A nanobody against D,D-heptose 1,7-bisphosphate phosphatase

The starting design is a 124-residue nanobody modelled against helices and adjoining loops of D,D-heptose 1,7-bisphosphate phosphatase from Nitrososphaerota. Every structure and every effect on binding here is computed, not measured. Numbering runs sequentially along each chain, not by an antibody scheme.

Target: MNKKKAIFLDRDGILNRNRDDYVKDISELEIFPNIENFIKKLQASGFLIIVVSNQSAINRGLTTHSNVDEIHASIQAYLNKFGANIDNFYYCPHTPAENCTCRKPKPGLLIKAIDDFSIDPLSSWMVGDRDSDVDAGESVGCKTIKIQENSCDFENILKTILS

Starting binder: EVQLVESGGGLVQPGGSLRLSCAASGRIDNIALMGWYRQAPGKGRELVAGIFVRQDYIGYADSVKGRFTISRDNAKNTLYLQMNSLRPEDTAVYYCAFFAWPPGSSPGEVYAYWGQGTLVTVSS

Predicted structure:
């Protein structure tokens, strides 16, 4: 079987500015500059690019699946203008109190992506801004990078992954 | 309700071998991942070997590749880890885990079944 390598990315704080009151629709979405170059360089090195996020604002009643899907389509359209592409977006709509099995640090979304794309997680990376991102990635054997939320530290991420 | 029970841990000298076993107390349907994890003192839990069941794909951490072999029996109720050429840095509590797709669940929901762990000590 032909196994693929991937970069798993958190969304909020990595690709767009995190908001304490959540990014609930396109009007609240602030895409960071230079994500297109970051994604393009990873893709040029043979990585699938997969976003995995916790979106509890949905089940808190603050937004909808449709609004989150529109945010993801907007990020994708932005990237596509520069020849960059995200292979898929996965998200968990649950609050912590719901005790689901998909919310990071639980690895369910990563396992789903691994299965859907035939990914070798031991050749793959998880990049995020929370301990929950690191824990989820480590649960499936990914290498991990934790950065400061909203830091746009793309050059150091690229240096680590592509060294 | 379903319990995973590890066995086969113990004290071994460097260069030695151990075989770990993990038996499930009942049936688990729709298994996505069967894995052996380890946790050394003061460190996080890491995957050392895993079987992605649908794809029959086996992965190993770089630190154990060529020394450890993961396998399962034909009934898929038991997971094994053959550990050869053991080193002091392999000292850890070893856990097995099964991740399964629950029927009719939301995408990305998996149930995790964890064993209680078995201690492996590699020391002179």
């Amino acid at each position: 079987m032909n196994k693929k390598k991937a970069i798993f990315l958190d969304r909020d704080g990595i690709l767009n500015r995190n908001r304490d009151d959540y990014v609930k629709d396109i009007s609240e979405l602030e895409i960071f500059p230079n994500i297109e170059n970051f994604i393009k360089k990873l893709q040029a090195s043979g990585f699938l690019i997969i976003v995995v996020s916790n979106q509890s604002a949905i089940n808190r009643g603050l937004t909808t699946h449709s609004n989150v899907d529109e945010i993801h389509a907007s990020i994708q359209a932005y990237l596509n203008k520069f020849g960059a592409n995200i292979d898929n977006f996965y998200y968990c709509p649950h609050t912590p109190a719901e005790n689901c099995t998909c919310r990071k640090p639980k690895p369910g979304l990563l396992i789903k992506a691994i299965d859907d794309f035939s990914i070798d997680p031991l050749s793959s990376w998880m990049v995020g801004d929370r301990d929950s991102d690191v824990d989820a990635g480590e649960s499936v054997g990914c290498k991990t990078i934790k950065i400061q939320e909203n830091s746009c530290d793309f050059e150091n991420i690229l240096k680590t992954i592509l060294s | 309700e379903v319990q995973l029970v590890e066995s086969g841990g113990g004290l071994v000298q460097p260069g030695g071998s151990l075989r770990l076993s993990c038996a499930a107390s009942g049936r688990i349907d729709n298994i996505a991942l069967m894995g052996w994890y380890r946790q050394a003192p003061g460190k996080g839990r890491e995957l050392v070997a895993g079987i992605f069941v649908r794809q029959d794909y086996i992965g190993y951490a770089d630190s154990v590749k060529g020394r450890f072999t993961i396998s399962r029996d034909n009934a898929k109720n038991t997971l094994y880890l053959q550990m050869n050429s053991l080193r002091p840095e392999d000292t850890a509590v070893y856990y097995c885990a099964f991740f399964a797709w629950p029927p009719g669940s939301s995408p990305g929901e998996v149930y995790a079944y964890w064993g209680q762990g078995t201690l492996v000590t590699v020391s002179s």

In the binder's CDR3, Phe99, Trp101 and Val110 gather around target Ile111. In CDR2, Phe52 rests on target Ile114 and Pro121, and binder Arg54 forms a salt bridge with target Asp115. The framework meets target Ser139 to Gly141. Swapped residues always belong to the binder.

We begin with Gln55→Arg + Phe99→Leu + Ser105→Arg. Gln55 touches target Ser118, Phe99 covers target Pro107 and Ile111, and Ser105 has no lasting partner. Predicted binding seems lower than for the start. Arg55 adds polar bonds to target Lys3, Asp115 and Ser118, Arg105 stays free, and Leu99 loses target Pro107. The lost aromatic packing may outweigh the gains.

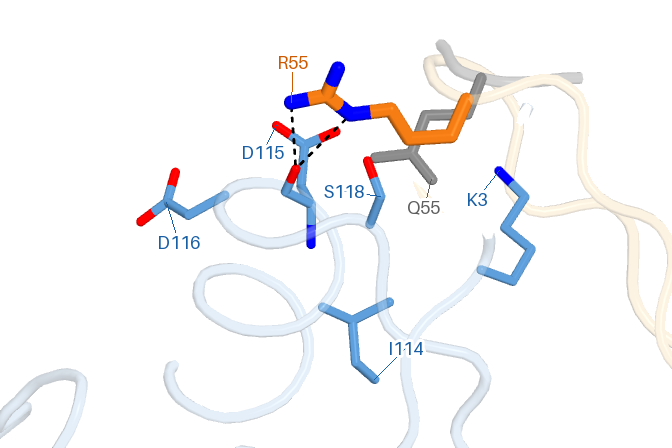
Gln55→Arg near target Lys3, Asp115 and Ser118, with the old side chain gray, the new one orange and target residues blue. In every panel, a dashed line is a polar contact in that particular model; some don't hold up in repeat predictions, and the text doesn't count them.

Next is Gly108→Thr, at a glycine that grazes target Thr101, Cys102, Gly108, Leu109 and Lys112. With this swap, predicted binding suffers. The threonine only brushes target Cys102, so it may cost flexibility without adding packing.

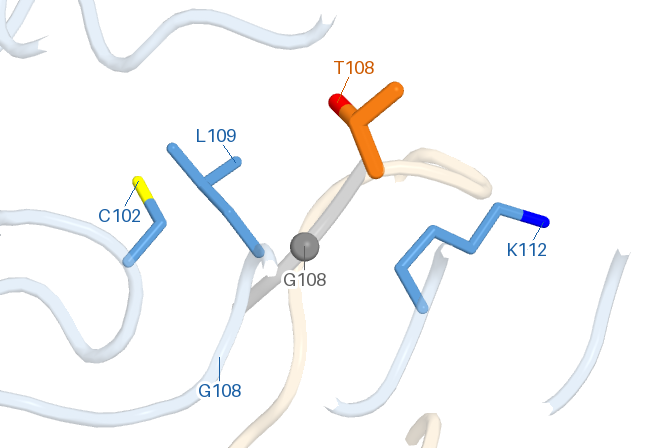
Binder Gly108→Thr near target Cys102, Leu109 and Lys112.

Now take Gln55→Arg + Ser105→Arg + Tyr111→Asp. Gln55 touches target Ser118, Ser105 is free, and Tyr111 leans on target Thr101. The combination improves predicted binding and is carried forward. Arg55 hydrogen-bonds to target Lys3, Asp115, Asp116 and Ser118, Arg105 skims target Thr101, and Asp111 has no stable partner. Binder Pro107 and Glu109 also gain contacts. The new bonds plausibly help, but no swap is isolated.

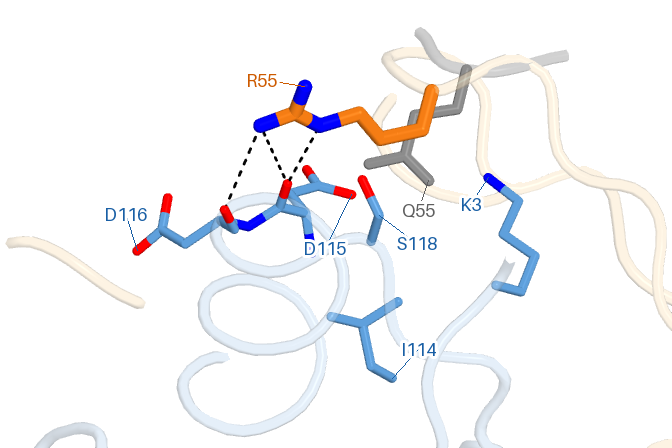
Gln55→Arg near target Lys3, Asp115, Asp116 and Ser118.

Arg55→His + Trp101→Tyr + Arg105→Trp replaces both new arginines and the tryptophan lying on target Ile111 and Lys112. Here the swaps keep predicted binding about steady and are not kept. His55 preserves most of the hydrogen bonds, Tyr101 trades packing for a bond to target Asp115, and Trp105 grazes target Lys112. Gains and losses may cancel.

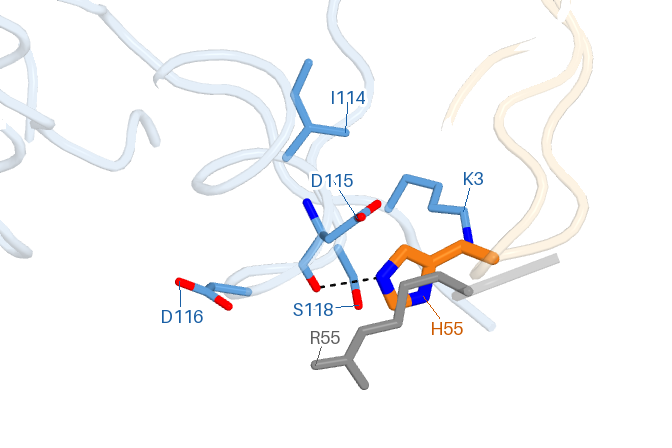
Arg55→His near target Lys3, Asp115 and Ser118.

Phe52→His + Gly59→Tyr + Phe99→Lys changes both phenylalanines on the target's nonpolar patch and a glycine just touching target Leu122. Predicted binding seems far lower than for the best design so far. No reliable pose emerges, perhaps because polar groups suit that patch poorly.

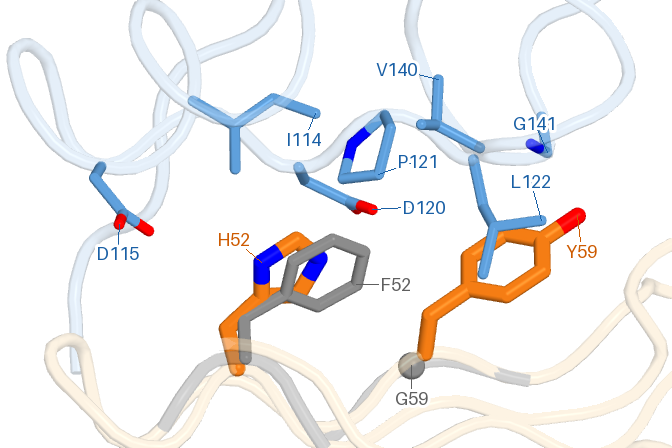
Phe52→His + Gly59→Tyr, laid onto the earlier pose, near target Ile114, Pro121 and Leu122.

In Phe99→Gln + Arg105→Glu + Glu109→Ile, the phenylalanine covers target Pro107 and Ile111, the arginine skims target Thr101, and the glutamate bonds to that threonine's backbone. Predicted binding suffers badly. The binder cannot be placed with confidence, so lost packing and hydrogen bonding are only possible causes.

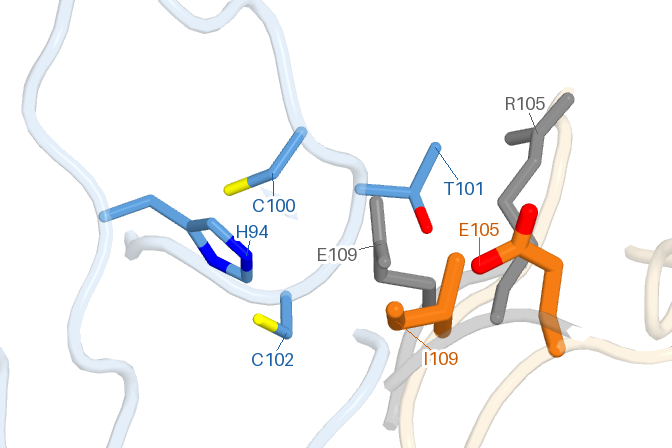
Glu109→Ile + Arg105→Glu near target His94, Thr101 and Cys102.

Consider Ala32→Pro + Leu33→Val + Phe52→His. In CDR1, Ala32 grazes target Ile111 and Asp115, and Leu33 rests on that isoleucine; Phe52 covers target Ile114 and Pro121. The set greatly weakens predicted binding, leaving the pose uncertain. His52 is shared with an earlier collapse, though the CDR1 swaps could also be responsible.

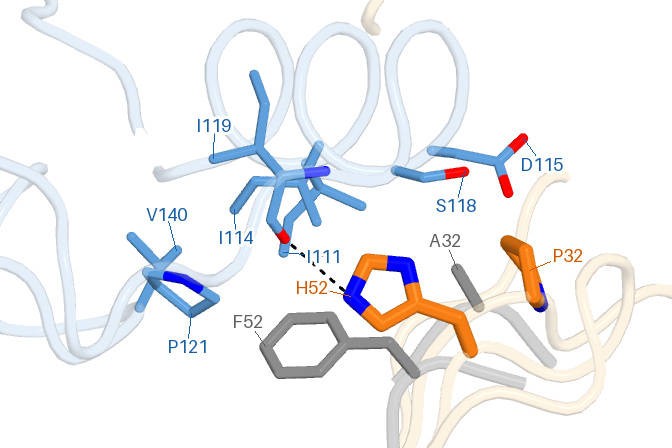
Phe52→His + Ala32→Pro near target Ile111, Ile114 and Pro121.

Gly59→Thr adds a side chain where CDR2 hardly reaches target Leu122. Here the swap keeps predicted binding roughly steady and is set aside. Thr59 settles against that leucine, while binder Tyr57 shifts its hydrogen bond from target Asp120 to the Ile119 backbone, apparently an even trade.

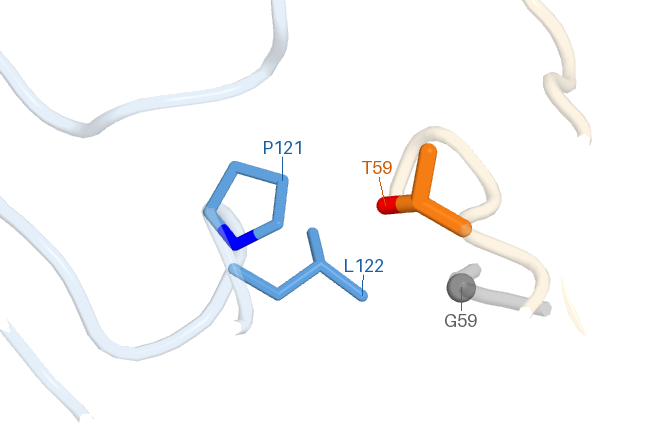
Gly59→Thr near target Pro121 and Leu122.

The next step revisits Gly108→Thr, with the glycine still in faint contact around target Leu109 and Lys112. Predicted binding seems higher than for the best design so far, and the swap stays. Thr108 now presses on both residues, and binder Arg55 gains a salt bridge to target Asp115. Since the same swap hurt the starting design, the three swaps kept since then probably position the loop to use it.

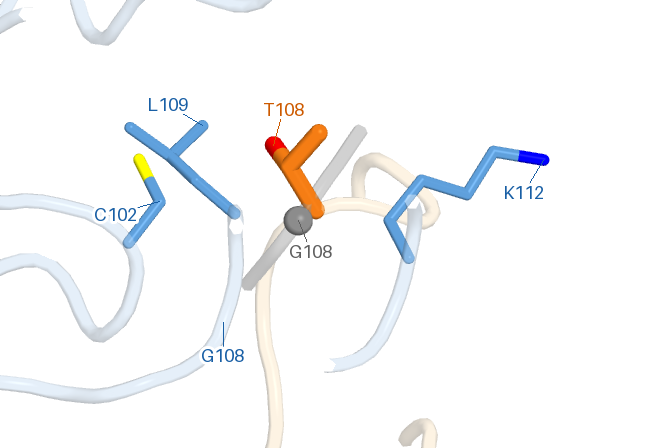
Binder Gly108→Thr near target Cys102, Leu109 and Lys112.

Gly59→Ser returns to the glycine beside target Leu122. With this swap, predicted binding improves, and it is carried forward. Ser59 hydrogen-bonds to target Asp120, and binder Tyr57 switches to the backbone of target Ile119, although Arg55 loses its salt bridge. Serine's smaller size may permit a bond that threonine does not make.

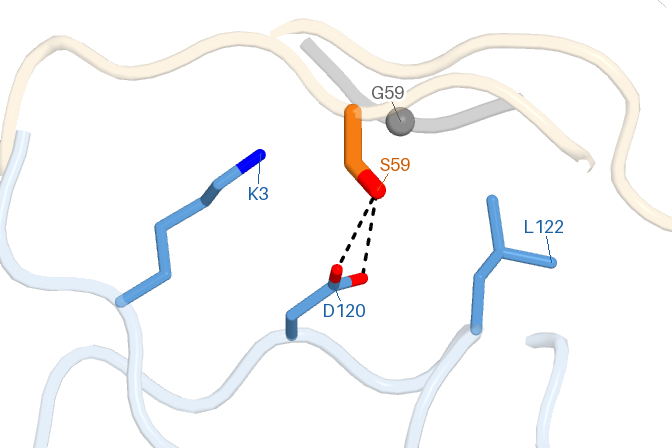
Gly59→Ser near target Lys3, Asp120 and Leu122.

Arg105→Leu alters a CDR3 residue that only skims target Thr101. The swap sharply weakens predicted binding. Leu105 finds no lasting partner, and binder Tyr57 loses its packing against target Ile119. These small changes do not explain so large a drop.

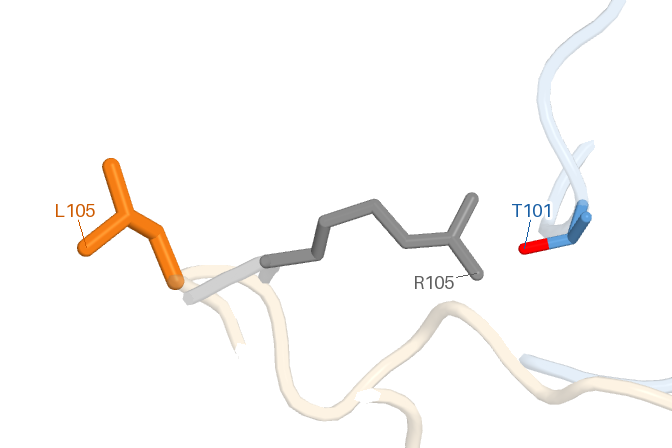
Arg105→Leu near target Thr101.

In Arg54→Ser + Trp101→Tyr + Glu109→Asp, the arginine pairs with target Asp115, the tryptophan covers target Ile111 and Asp115, and the glutamate holds target Thr101 and Cys102. Here the set lowers predicted binding. Tyr101 keeps both partners and adds a hydrogen bond, Asp109 holds only target Thr101, and Ser54 cannot form the salt bridge, a plausible but unisolated cause.

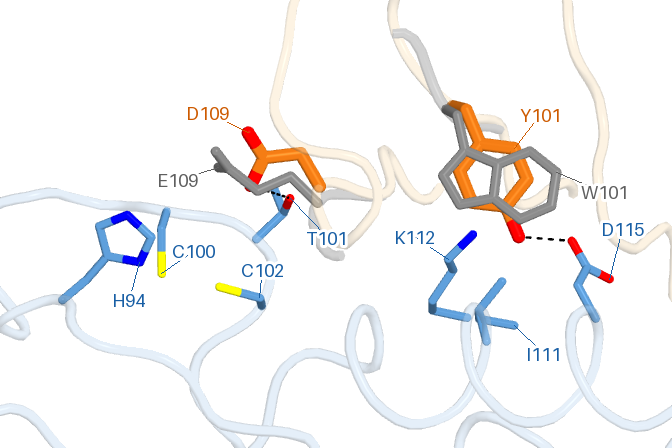
Trp101→Tyr + Glu109→Asp near target Thr101, Cys102, Ile111 and Asp115.

Arg55→Leu changes the residue bonded to the backbone of target Asp115 and Asp116. Predicted binding seems far lower than for the best design so far. The pose shifts, with Leu55 touching target Ser118 and bonding through its backbone to target Lys3. Unlike arginine or histidine, leucine has no side-chain hydrogen-bond donor, which likely matters here.

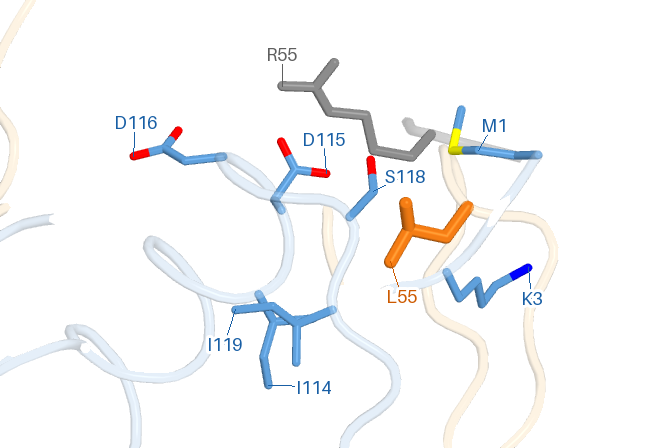
Arg55→Leu near target Lys3, Asp115, Asp116 and Ser118.

Phe52→Trp enlarges the ring on target Ile114 and Pro121. With this swap, predicted binding suffers greatly. Trp52 also reaches target Ile111, but binder Ser59 loses its bond to target Asp120, and some CDR3 packing goes. The added bulk probably displaces its neighbors.

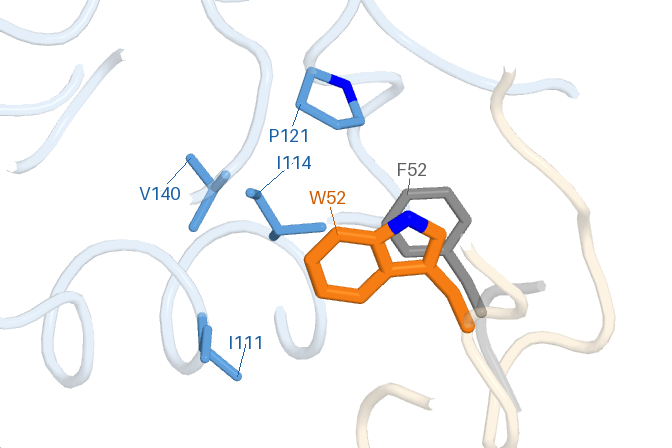
Phe52→Trp near target Ile111, Ile114 and Pro121.

Val110→Phe changes a residue that sits against target Gly108 and Ile111 and bonds through its backbone to target Thr101. The swap severely weakens predicted binding. No dependable pose remains, suggesting too little room for a ring.

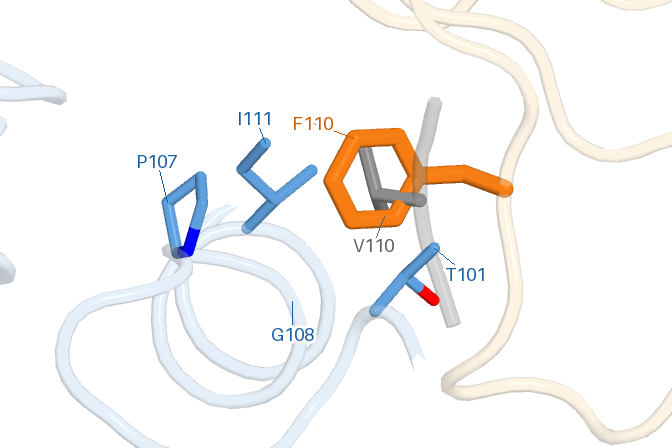
Val110→Phe near target Thr101, Gly108 and Ile111.

Phe52→Leu + Arg54→Ala + Ser59→Trp alters CDR2's packing on target Ile114 and Pro121, its salt bridge to target Asp115 and its bond to target Asp120. Here the set lowers predicted binding steeply. The binder's placement is unresolved, perhaps because several anchors go together.

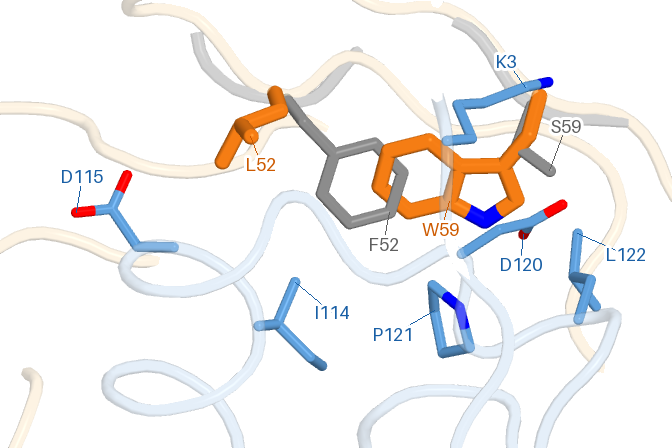
Ser59→Trp + Phe52→Leu, laid onto the earlier pose, near target Ile114, Asp120 and Pro121.

In Phe52→Met + Ser59→Gly + Thr108→Asn, the old residues meet target Ile114 and Pro121, target Asp120, and target Leu109 and Lys112, respectively. Predicted binding seems about level with the best design so far, which stays. Met52 retains target Pro121, Asn108 retains target Leu109, and Gly59 makes only faint contact. A regained salt bridge from binder Arg55 to target Asp115 may compensate.

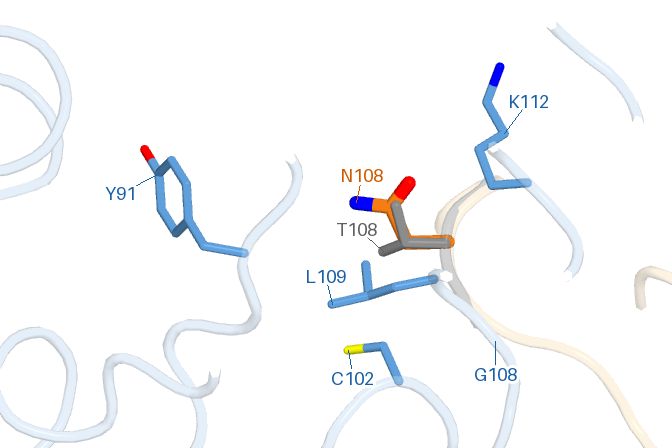
Thr108→Asn near target Cys102, Leu109 and Lys112.

Ala32→Leu lengthens a CDR1 side chain that just reaches target Ile111. With this swap, predicted binding suffers. Leu32 contacts target Ile111, Lys112 and Asp115, but the pose moves and binder Arg55 loses its bond to target Asp116. Local packing seems to come at the expense of overall fit.

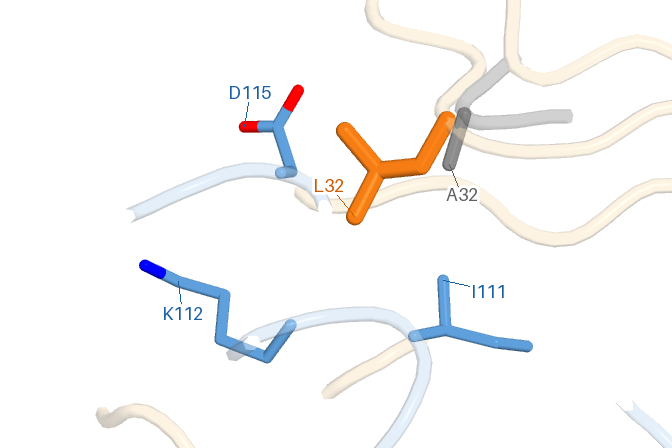
Ala32→Leu near target Ile111, Lys112 and Asp115.

The best design overall carries Gln55→Arg + Gly59→Ser + Ser105→Arg + Gly108→Thr + Tyr111→Asp. It is predicted to bind far better than the start, with a confidently modelled interface.

Final binder: EVQLVESGGGLVQPGGSLRLSCAASGRIDNIALMGWYRQAPGKGRELVAGIFVRRDYISYADSVKGRFTISRDNAKNTLYLQMNSLRPEDTAVYYCAFFAWPPGRSPTEVDAYWGQGTLVTVSS

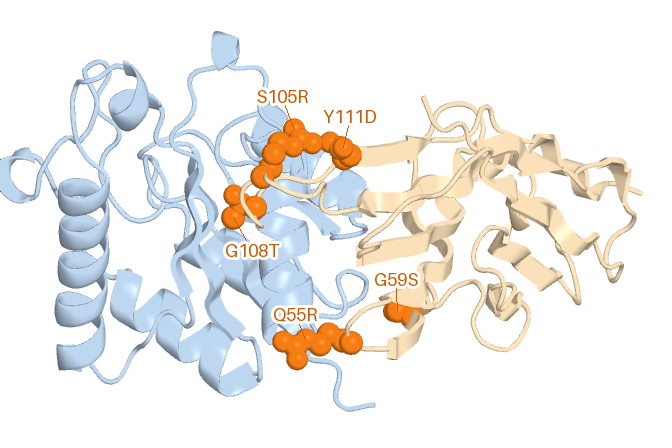
The final complex, with the target pale blue, the binder pale orange and side chains that differ from the start as orange spheres.

The predictions favor a close-fitting nonpolar core, with binder Leu33, Phe99, Trp101 and Val110 around target Ile111, and binder Phe52 on target Ile114 and Pro121. Beside it they favor hydrogen-bond donors for the target's acidic stretch: binder Arg54 and Arg55 at target Asp115 and Asp116, and a small binder Ser59 at target Asp120. Binder Thr108 helps when the loop brings it against target Leu109 and Lys112, and arginine is much preferred to leucine at binder position 105, for unclear reasons.

They argue against extra bulk at binder positions 32, 52 and 110, against leucine at 55 and, on the evidence of combined swaps only, against polar residues at 52 and 99. An added contact is most likely to help when it leaves the rest of the interface seated.